# Reading an antibody interface with a CopG domain protein

An aspartate on one of the target's helices meets both an arginine and an asparagine from the starting antibody's heavy chain. The target is a ribbon-helix-helix CopG domain-containing protein from an unclassified Streptomyces, possibly just one domain of it, and the binder is an Fv. Every structure here, and every gain, loss or tie, is computed rather than measured.

Target sequence: MPAVPRGRRAQALVQLNTRVLPLLDELVAVVGDRRGMSKRDVVEHALREAYPAEYEALLARERARERAS

Starting heavy and light chains: VH: EVQLVESGGGLVQPGGSLRLSCAASGFTFIGYTMHWVRQAPGKGLEWVARINVRLGWTNYADSVKGRFTISADTSKNTAYLQMNSLRAEDTAVYYCARSKSKGFRRELDYWGQGTLVTVSS VL: DIQMTQSPSSLSASVGDRVTITCRASQDIDNELAWYQQKPGKAPKLLIYSASTLQSGVPSRFSGSGSGTDFTLTISSLQPEDFATYYCQQEYRYPLTFGQGTKVEIK

The two are predicted to dock like this:
């Protein structure tokens, strides 16, 4: 029989709400079209690329929490 | 009135080539992404390729990469699908369709009547 | 790639019946889903986009719902002209992908 899933259930997505300059809104759409990506893909990729140390620290914290439960 | 008219289908031997055309009218062509979607006899729909008409960016289904090339000519309001190294499994009705290029919307709001491509020895 | 799975593959119903077709995406696609109707020998026709927005000129008996991975097309009162095959399509990423289709037959 399949193993019990690790950690929490699949995470629900949340909205990240803010207003940006029109050029940056266009940039997100242009990159999404060029690369065949969703808006979420573009934003998440950009954040991981811009702030890799912070992202890795958050991942490490999440893994530590899973190990302790 | 929006119209998309495909042409160029026919019977071709395996390994052969065909070029399909999709003549567009009734809308601002450069504002759209043009798509090819195919349907094998008795089967479902398979997306094949797209081109952003304004910017020239393309994507292809893995099944056709390296063999098919989509292009657009804004002076003729026409999209093309160049199909090389054709195989029996490429036999299908080929539809052209459009989606708006602006934003993230990719629904295919108008379709042509389709053109039949038969690849057989 | 995002796989789209439709259920059922076919159904038979009477004029006036409420018909429900489901579509499941292999991953979360937000509301980026379209529904198409295809009659024999004809091109597909867009019915619904963004999961629930009715395309202009489409009768109000058609409606769509869902978000994330599970989506539904409903025909509230089936008409003789609704005999067709219905496809869902994710509009979230390239490559665009379709469900395998649901054939609706009138009894």
């Amino acid at each position: 029989m399949p193993a019990v899933p690790r950690g929490r259930r699949a995470q629900a997505l949340v909205q990240l709400n803010t207003r940006v300059l029109p050029l940056l809104d266009e940039l997100v759409a242009v990159v999404g079209d060029r690369r065949g990506m969703s808006k979420r893909d573009v934003v998440e990729h950009a954040l991981r690329e811009a702030y890799p140390a912070e992202y890795e620290a958050l991942l490490a914290r999440e893994r530590a929490r899973e190990r302790a439960s | 009135e929006v119209q998309l008219v495909e042409s160029g289908g026919g019977l071709v031997q395996p390994g052969g080539s065909l070029r399909l055309s999709c003549a567009a009218s009734g809308f601002t062509f450069i504002g759209y992404t043009m798509h090819w979607v195919r349907q094998a006899p008795g089967k479902g729909l398979e997306w094949v390729a797209r081109i952003n008409v304004r910017l020239g960016w393309t994507n292809y289904a893995d099944s056709v990469k390296g063999r098919f090339t989509i292009s657009a000519d804004t002076s003729k309001n026409t999209a093309y699908l160049q199909m090389n190294s054709l195989r029996a499994e490429d036999t299908a009705v080929y539809y052209c369709a459009r989606s708006k290029s602006k934003g993230f919307r990719r629904e295919l709001d108008y379709w042509g009547q389709g053109t039949l491509v038969t690849v057989s020895s | 790639d995002i796989q789209m799975t439709q259920s059922p593959s076919s159904l038979s119903a009477s004029v006036g019946d409420r018909v429900t077709i489901t579509c499941r995406a292999s991953q979360d696609i937000d509301n980026e889903l379209a529904w198409y109707q295809q009659k024999p020998g004809k091109a597909p026709k867009l019915l619904i986009y963004s999961a629930s927005t009715l395309q202009s000129g489409v009768p109000s008996r058609f409606s769509g719902s869902g978000s994330g991975t599970d989506f539904t097309l409903t025909i509230s009162s089936l008409q003789p002209e609704d005999f067709a095959t219905y496809y869902c399509q994710q509009e979230y990423r390239y490559p665009l992908t379709f469900g395998q289709g649901t054939k609706v037959e009138i009894k």

Numbering runs sequentially along each chain, so that aspartate is target D33. Each variant is built on the incumbent, the best design so far, and compared with it.

## 1. Heavy F104E/R106L, light D28N/Y94D

Heavy F104 rests on target V28, A29, G32, S38 and K39, and heavy R106 hydrogen-bonds to the target backbone at G32 and M37. Light D28 touches target L13, while light Y94 shares a backbone hydrogen bond with target G36. What affinity change is expected from these four swaps?

A large predicted decrease. The variant has no reliable pose, so blame cannot be assigned, though a carboxylate plausibly suits the V28 and A29 surface poorly.

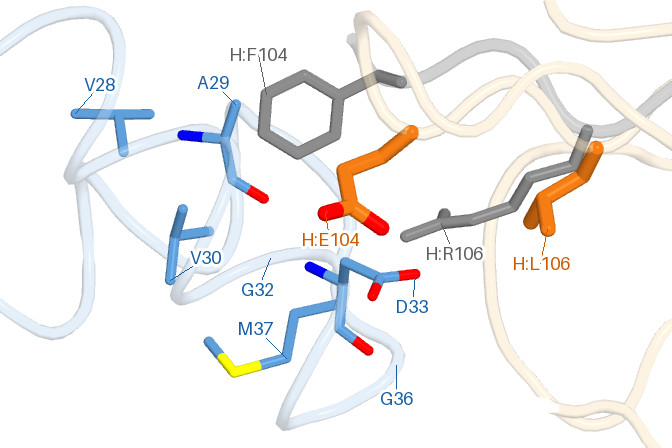
Heavy F104E/R106L laid onto the incumbent's pose near target A29, G32 and M37, with old side chains gray, new ones orange and target residues blue. The close-ups each come from a single predicted structure, whose polar contacts are dashed; the text counts only contacts that most of the models share.

## 2. Heavy F104I

Heavy F104 lies across the target helix at V28, A29 and G32. Does isoleucine improve, impair or maintain binding?

It likely impairs it severely, and the model settles on no convincing complex. Being hydrophobic is evidently not enough; isoleucine's branch near the backbone may fit badly here.

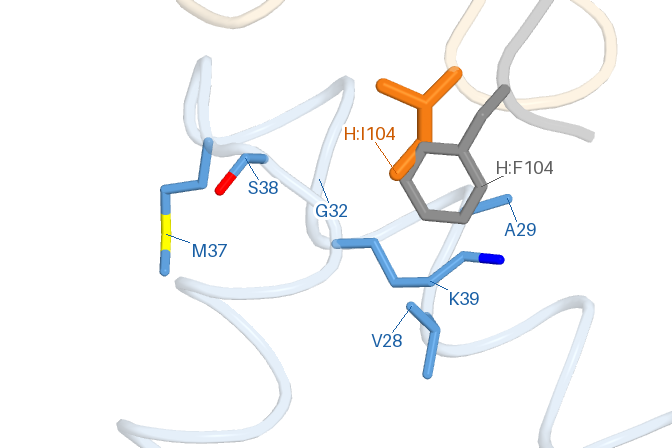
Heavy F104I beside target V28, A29, G32, S38 and K39.

## 3. Heavy T33D/N59Y/R106H, light D28H

Heavy T33 grazes target D33, and heavy N59 grazes target G36. Heavy R106 bonds to the target backbone, and light D28 sits against target L13. In which direction do these swaps shift affinity?

Downward; affinity likely drops. Heavy Y59 gains contact with target R35 and G36, and light H28 keeps L13. However, heavy H106 loses the backbone bonds, and the new heavy aspartate approaches target D33. Lost bonds and charge repulsion could each contribute.

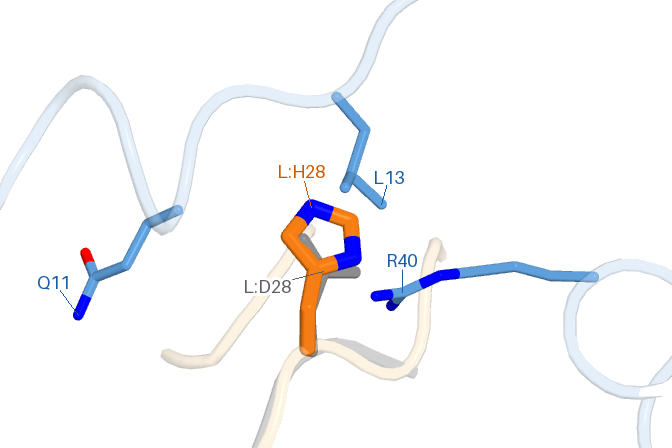
Light D28H with target Q11, L13 and R40.

## 4. Light E32K

Light E32 has no lasting contact with the target. Suppose its charge were reversed. What would happen to binding?

Probably little change. The lysine also stays clear of the target, although light R93 now leans on target M37. The starting design remains the incumbent.

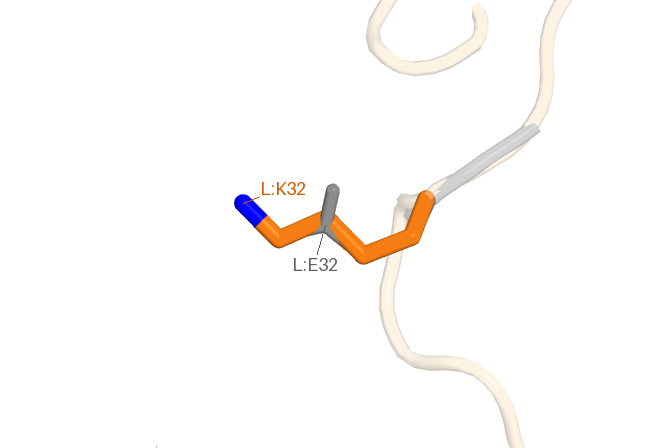
Light E32K, with no target residue near enough to draw.

## 5. Heavy W57L

Heavy W57 covers target V30, D33 and R34. Is the effect of leucine on affinity positive, negative or null?

Strongly negative, by prediction, with no dependable pose. The broad indole probably spans this stretch of helix in a way that a smaller side chain cannot.

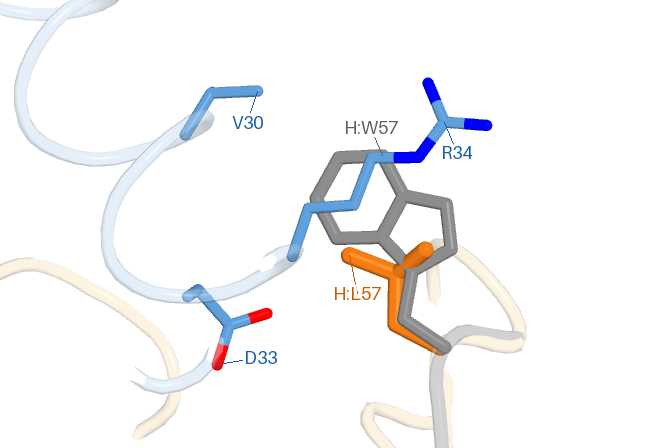
Heavy W57L laid onto the incumbent's pose by target V30, D33 and R34.

## 6. Heavy F104N/R105K, light E91A/Y92F

Heavy F104 lies on the target helix, and light Y92 hydrogen-bonds to target S38. Neither heavy R105 nor light E91 steadily touches the target. Would these swaps hurt the binder's grip?

No, they are predicted to improve it, and all four enter the incumbent. Heavy N104 bonds to the target's A29 backbone and rests against A29 and D33. Light F92 contacts target S38 and R40, light D28 gains a salt bridge and a backbone hydrogen bond with R40, and light R93 meets target M37. Heavy K105 and light A91 stay out of contact. The new polar bonds may explain the gain, but this variant isolates no single swap.

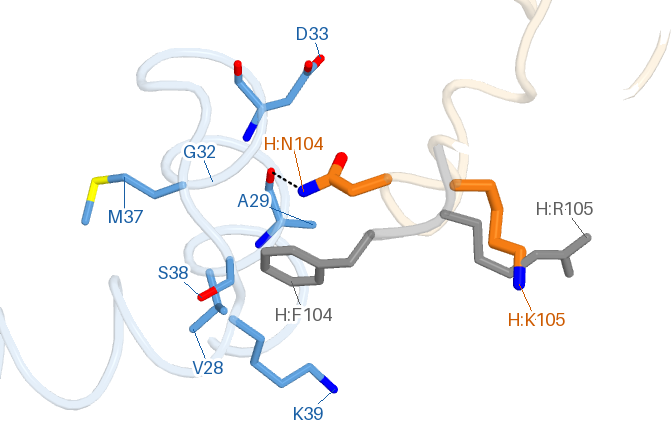
Heavy F104N/R105K near target A29, G32 and D33.

## 7. Heavy N52L/N104E/R106G, light D28E

Heavy N52 bonds to target D33, heavy N104 and R106 bond to the target backbone, and light D28 pairs with target R40. What is the expected affinity change for this variant?

A steep computed decrease, leaving no trustworthy pose. The heavy swaps all remove hydrogen-bond donors, and one brings negative charge toward target D33. Either might matter, as might the longer light E28.

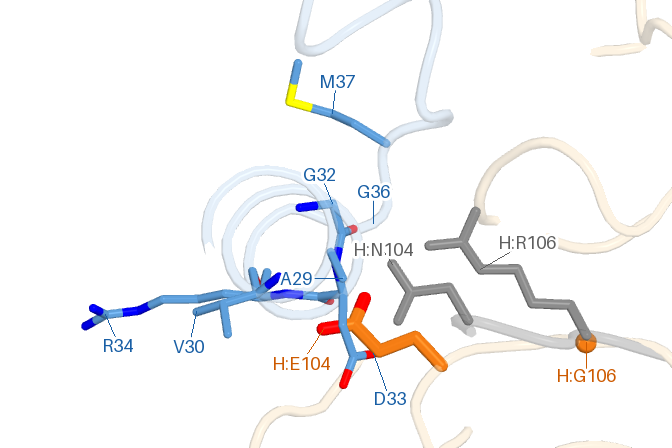
Heavy N104E/R106G laid onto the incumbent's pose near target A29, G32, D33 and M37.

## 8. Light E32K

Light E32 still makes no steady target contact, but the incumbent now carries the swaps of variant 6. Does lysine improve, impair or maintain binding in this setting?

It likely improves it, and the swap is kept. The lysine remains out of contact, while light D28 settles against target R40 and heavy N104 loses its packing on target A29. These shifts do not clearly explain the gain. Comparison with variant 4 suggests that a swap's value depends on its surroundings.

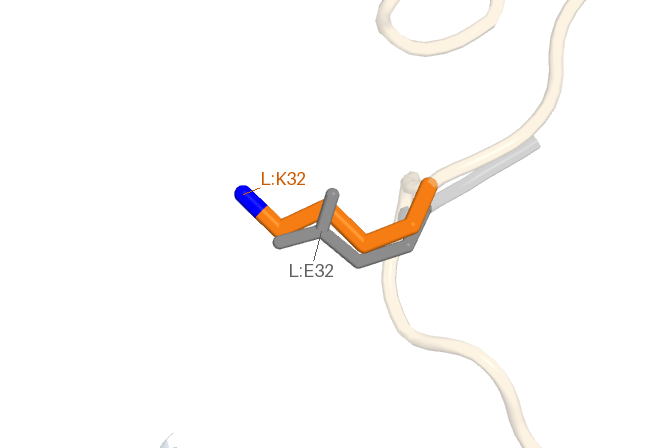
Light E32K, with no target residue within drawing range.

## 9. Heavy R50E/N59Y, light D30L/F92D

Heavy R50 forms a salt bridge with target D33, and heavy N59 brushes target R35 and G36. Light D30 forms a salt bridge with target R40, while light F92 touches S38 and R40. Which way does affinity move with these swaps?

Sharply downward, the model predicts, and no credible pose emerges. Removing salt-bridge partners on both chains and facing target D33 with a glutamate are plausible causes, though they cannot be separated.

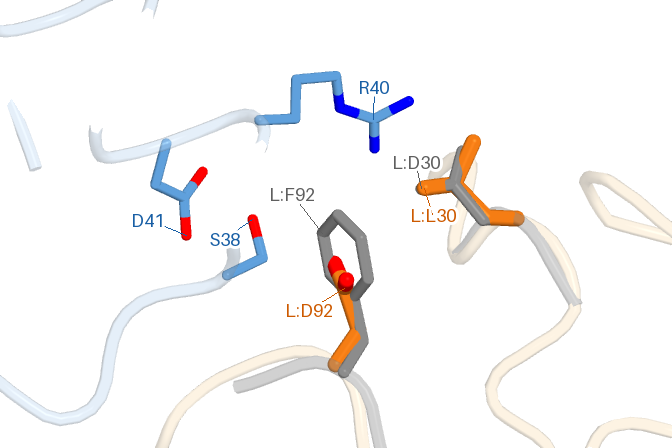
Light F92D/D30L laid onto the incumbent's pose by target S38, R40 and D41.

## 10. Light D28Y

Light D28 touches target L13 and holds target R40 through packing, a salt bridge and a backbone hydrogen bond. Suppose tyrosine took its place. What would happen to binding?

It would probably weaken greatly. Tyrosine keeps only L13, and light D30 also loses its bridge to R40. The two aspartates appear to hold that arginine together.

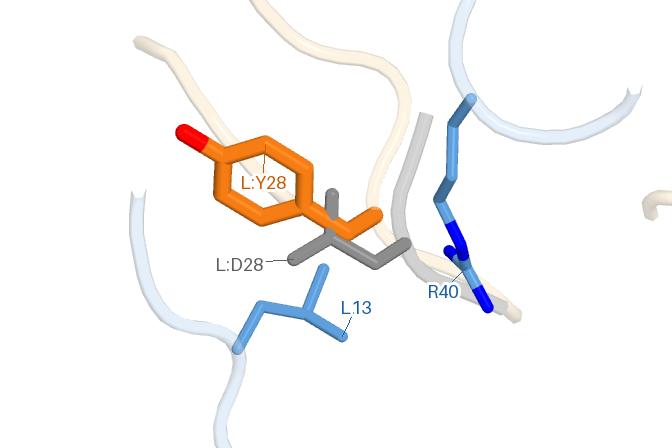
Light D28Y with target L13 and R40.

## 11. Heavy W57D

The ring of heavy W57 lies over target V30, D33 and R34. Is an aspartate's effect on affinity positive, negative or null?

Negative in the prediction, and by a wide margin. The aspartate forms a salt bridge with target R34, which heavy L55 now touches too, but contact with V30 and D33 disappears. As with leucine, lost coverage seems the likely cost, and a new ion pair does not repay it.

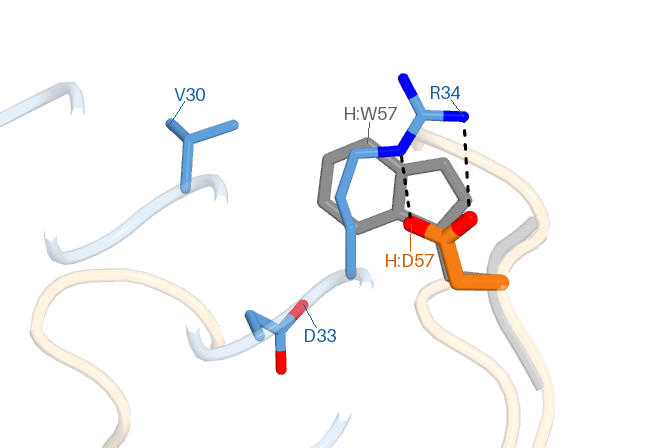
Heavy W57D with target V30, D33 and R34.

## 12. Light D30Q

Light D30 pairs with the charge of target R40. Would glutamine hurt the binder's grip?

Yes, modelled binding weakens drastically. Glutamine only skims R40, and light D28 loses its hold on that arginine too. This mirrors variant 10 and suggests that a neutral amide cannot stand in for the charge.

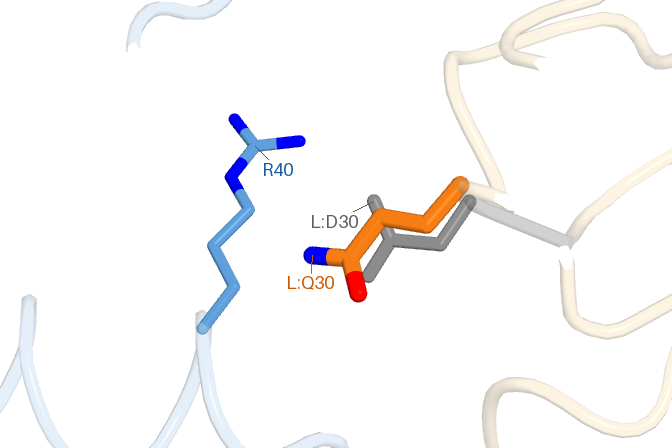
Light D30Q beside target R40.

## 13. Light F92Y

Light F92 rests against target S38 and R40. What affinity change is expected on restoring the original tyrosine?

A predicted decrease. The hydrogen bond to S38 returns, but both this ring and light D28 lose contact with R40. The hydroxyl may favor an arrangement that engages the arginine less well, which supports a role for light Y92F in variant 6.

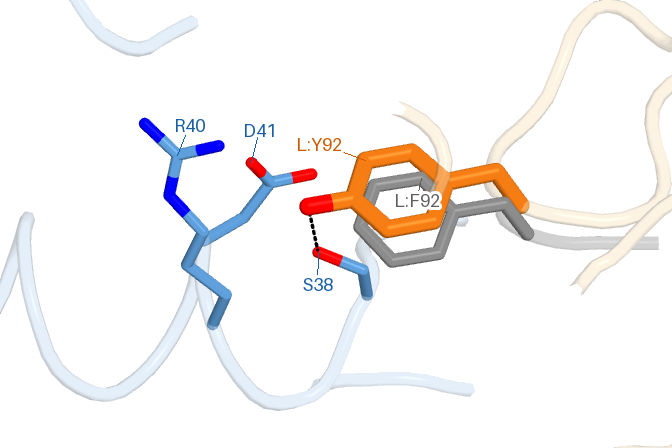
Light F92Y with target S38, R40 and D41.

## 14. Heavy L55F

Heavy L55 has no persistent contact with the target. Does phenylalanine improve, impair or maintain binding?

It likely improves it, and this variant becomes the incumbent. The new ring makes no steady target contact either, so the contacts leave the gain unexplained.

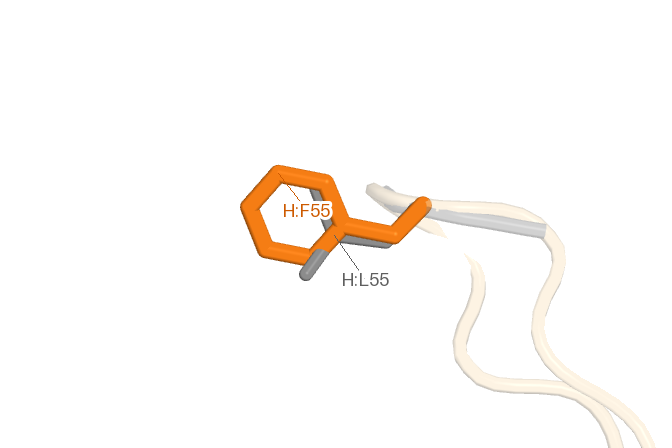
Heavy L55F, with no target residue close enough to show.

## 15. Light Y94L

Light Y94 lies against target G36, and their backbones share a hydrogen bond. In which direction does leucine shift affinity?

Neither; affinity is likely about unchanged, and the incumbent keeps its tyrosine. Leucine preserves both the packing and the bond, presumably because a main-chain bond does not need the ring.

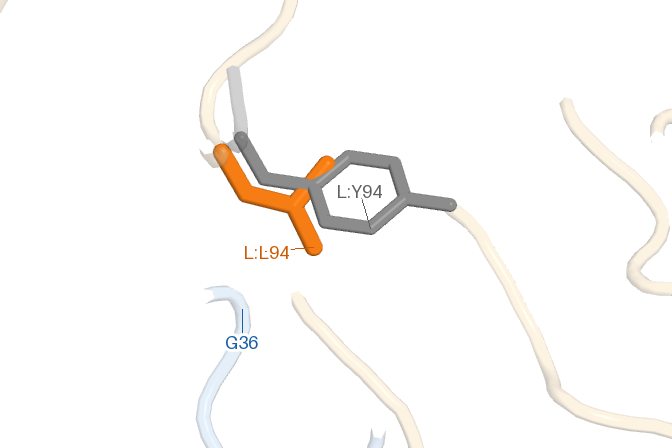
Light Y94L beside target G36.

## 16. Heavy N52D

Heavy N52 hydrogen-bonds to target D33. Suppose it became aspartate. What would happen to binding?

It would probably weaken. The new aspartate loses target contact, heavy R50 loses its salt bridge, and heavy N104 shifts from target D33 to G32. New bonds from heavy R50 to the R34 backbone and from the heavy G103 backbone to D33 do not compensate. Replacing a donor with a like charge probably unsettles the group around target D33.

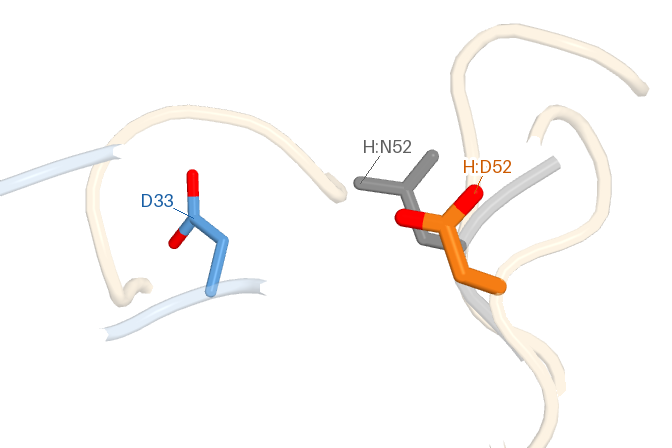
Heavy N52D beside target D33.

## What the target wants

The best design overall is variant 14, carrying heavy L55F/F104N/R105K and light E32K/E91A/Y92F. Its predicted binding is far better than the start's, though its modelled interface is only moderately certain.

Final heavy and light chains: VH: EVQLVESGGGLVQPGGSLRLSCAASGFTFIGYTMHWVRQAPGKGLEWVARINVRFGWTNYADSVKGRFTISADTSKNTAYLQMNSLRAEDTAVYYCARSKSKGNKRELDYWGQGTLVTVSS VL: DIQMTQSPSSLSASVGDRVTITCRASQDIDNKLAWYQQKPGKAPKLLIYSASTLQSGVPSRFSGSGSGTDFTLTISSLQPEDFATYYCQQAFRYPLTFGQGTKVEIK

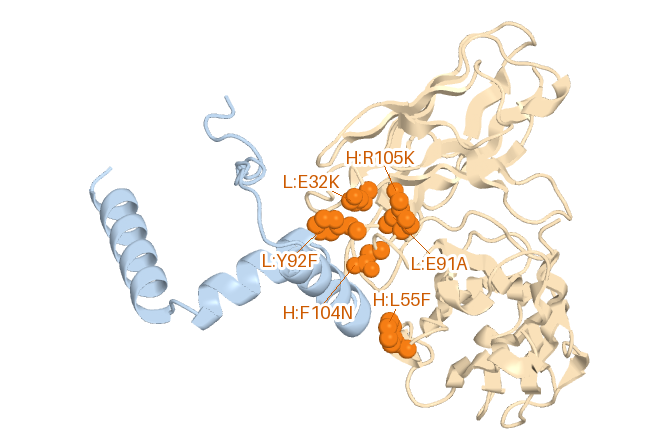
The final complex, with the target pale blue, the binder pale orange and side chains that differ from the start as orange spheres.

The predictions favor complementing two opposite charges on the target. Target D33 suits a positive partner at heavy 50 and a neutral donor at heavy 52. Target R40 suits aspartates at both light 28 and 30, with phenylalanine preferred over tyrosine at light 92.

They also favor tryptophan's broad ring at heavy 57, over target V30, D33 and R34. Heavy N104 and R106 offer donors to the target backbone, and light R93 pairs with target D41, although none of these is shown to be beneficial in isolation. Light 94 accepts tyrosine or leucine against target G36. Light K32 and heavy F55 help in the later designs without steady target contact.

The predictions argue against acidic side chains near target D33, isoleucine at heavy 104, shrinking heavy W57, and trading away either aspartate at target R40.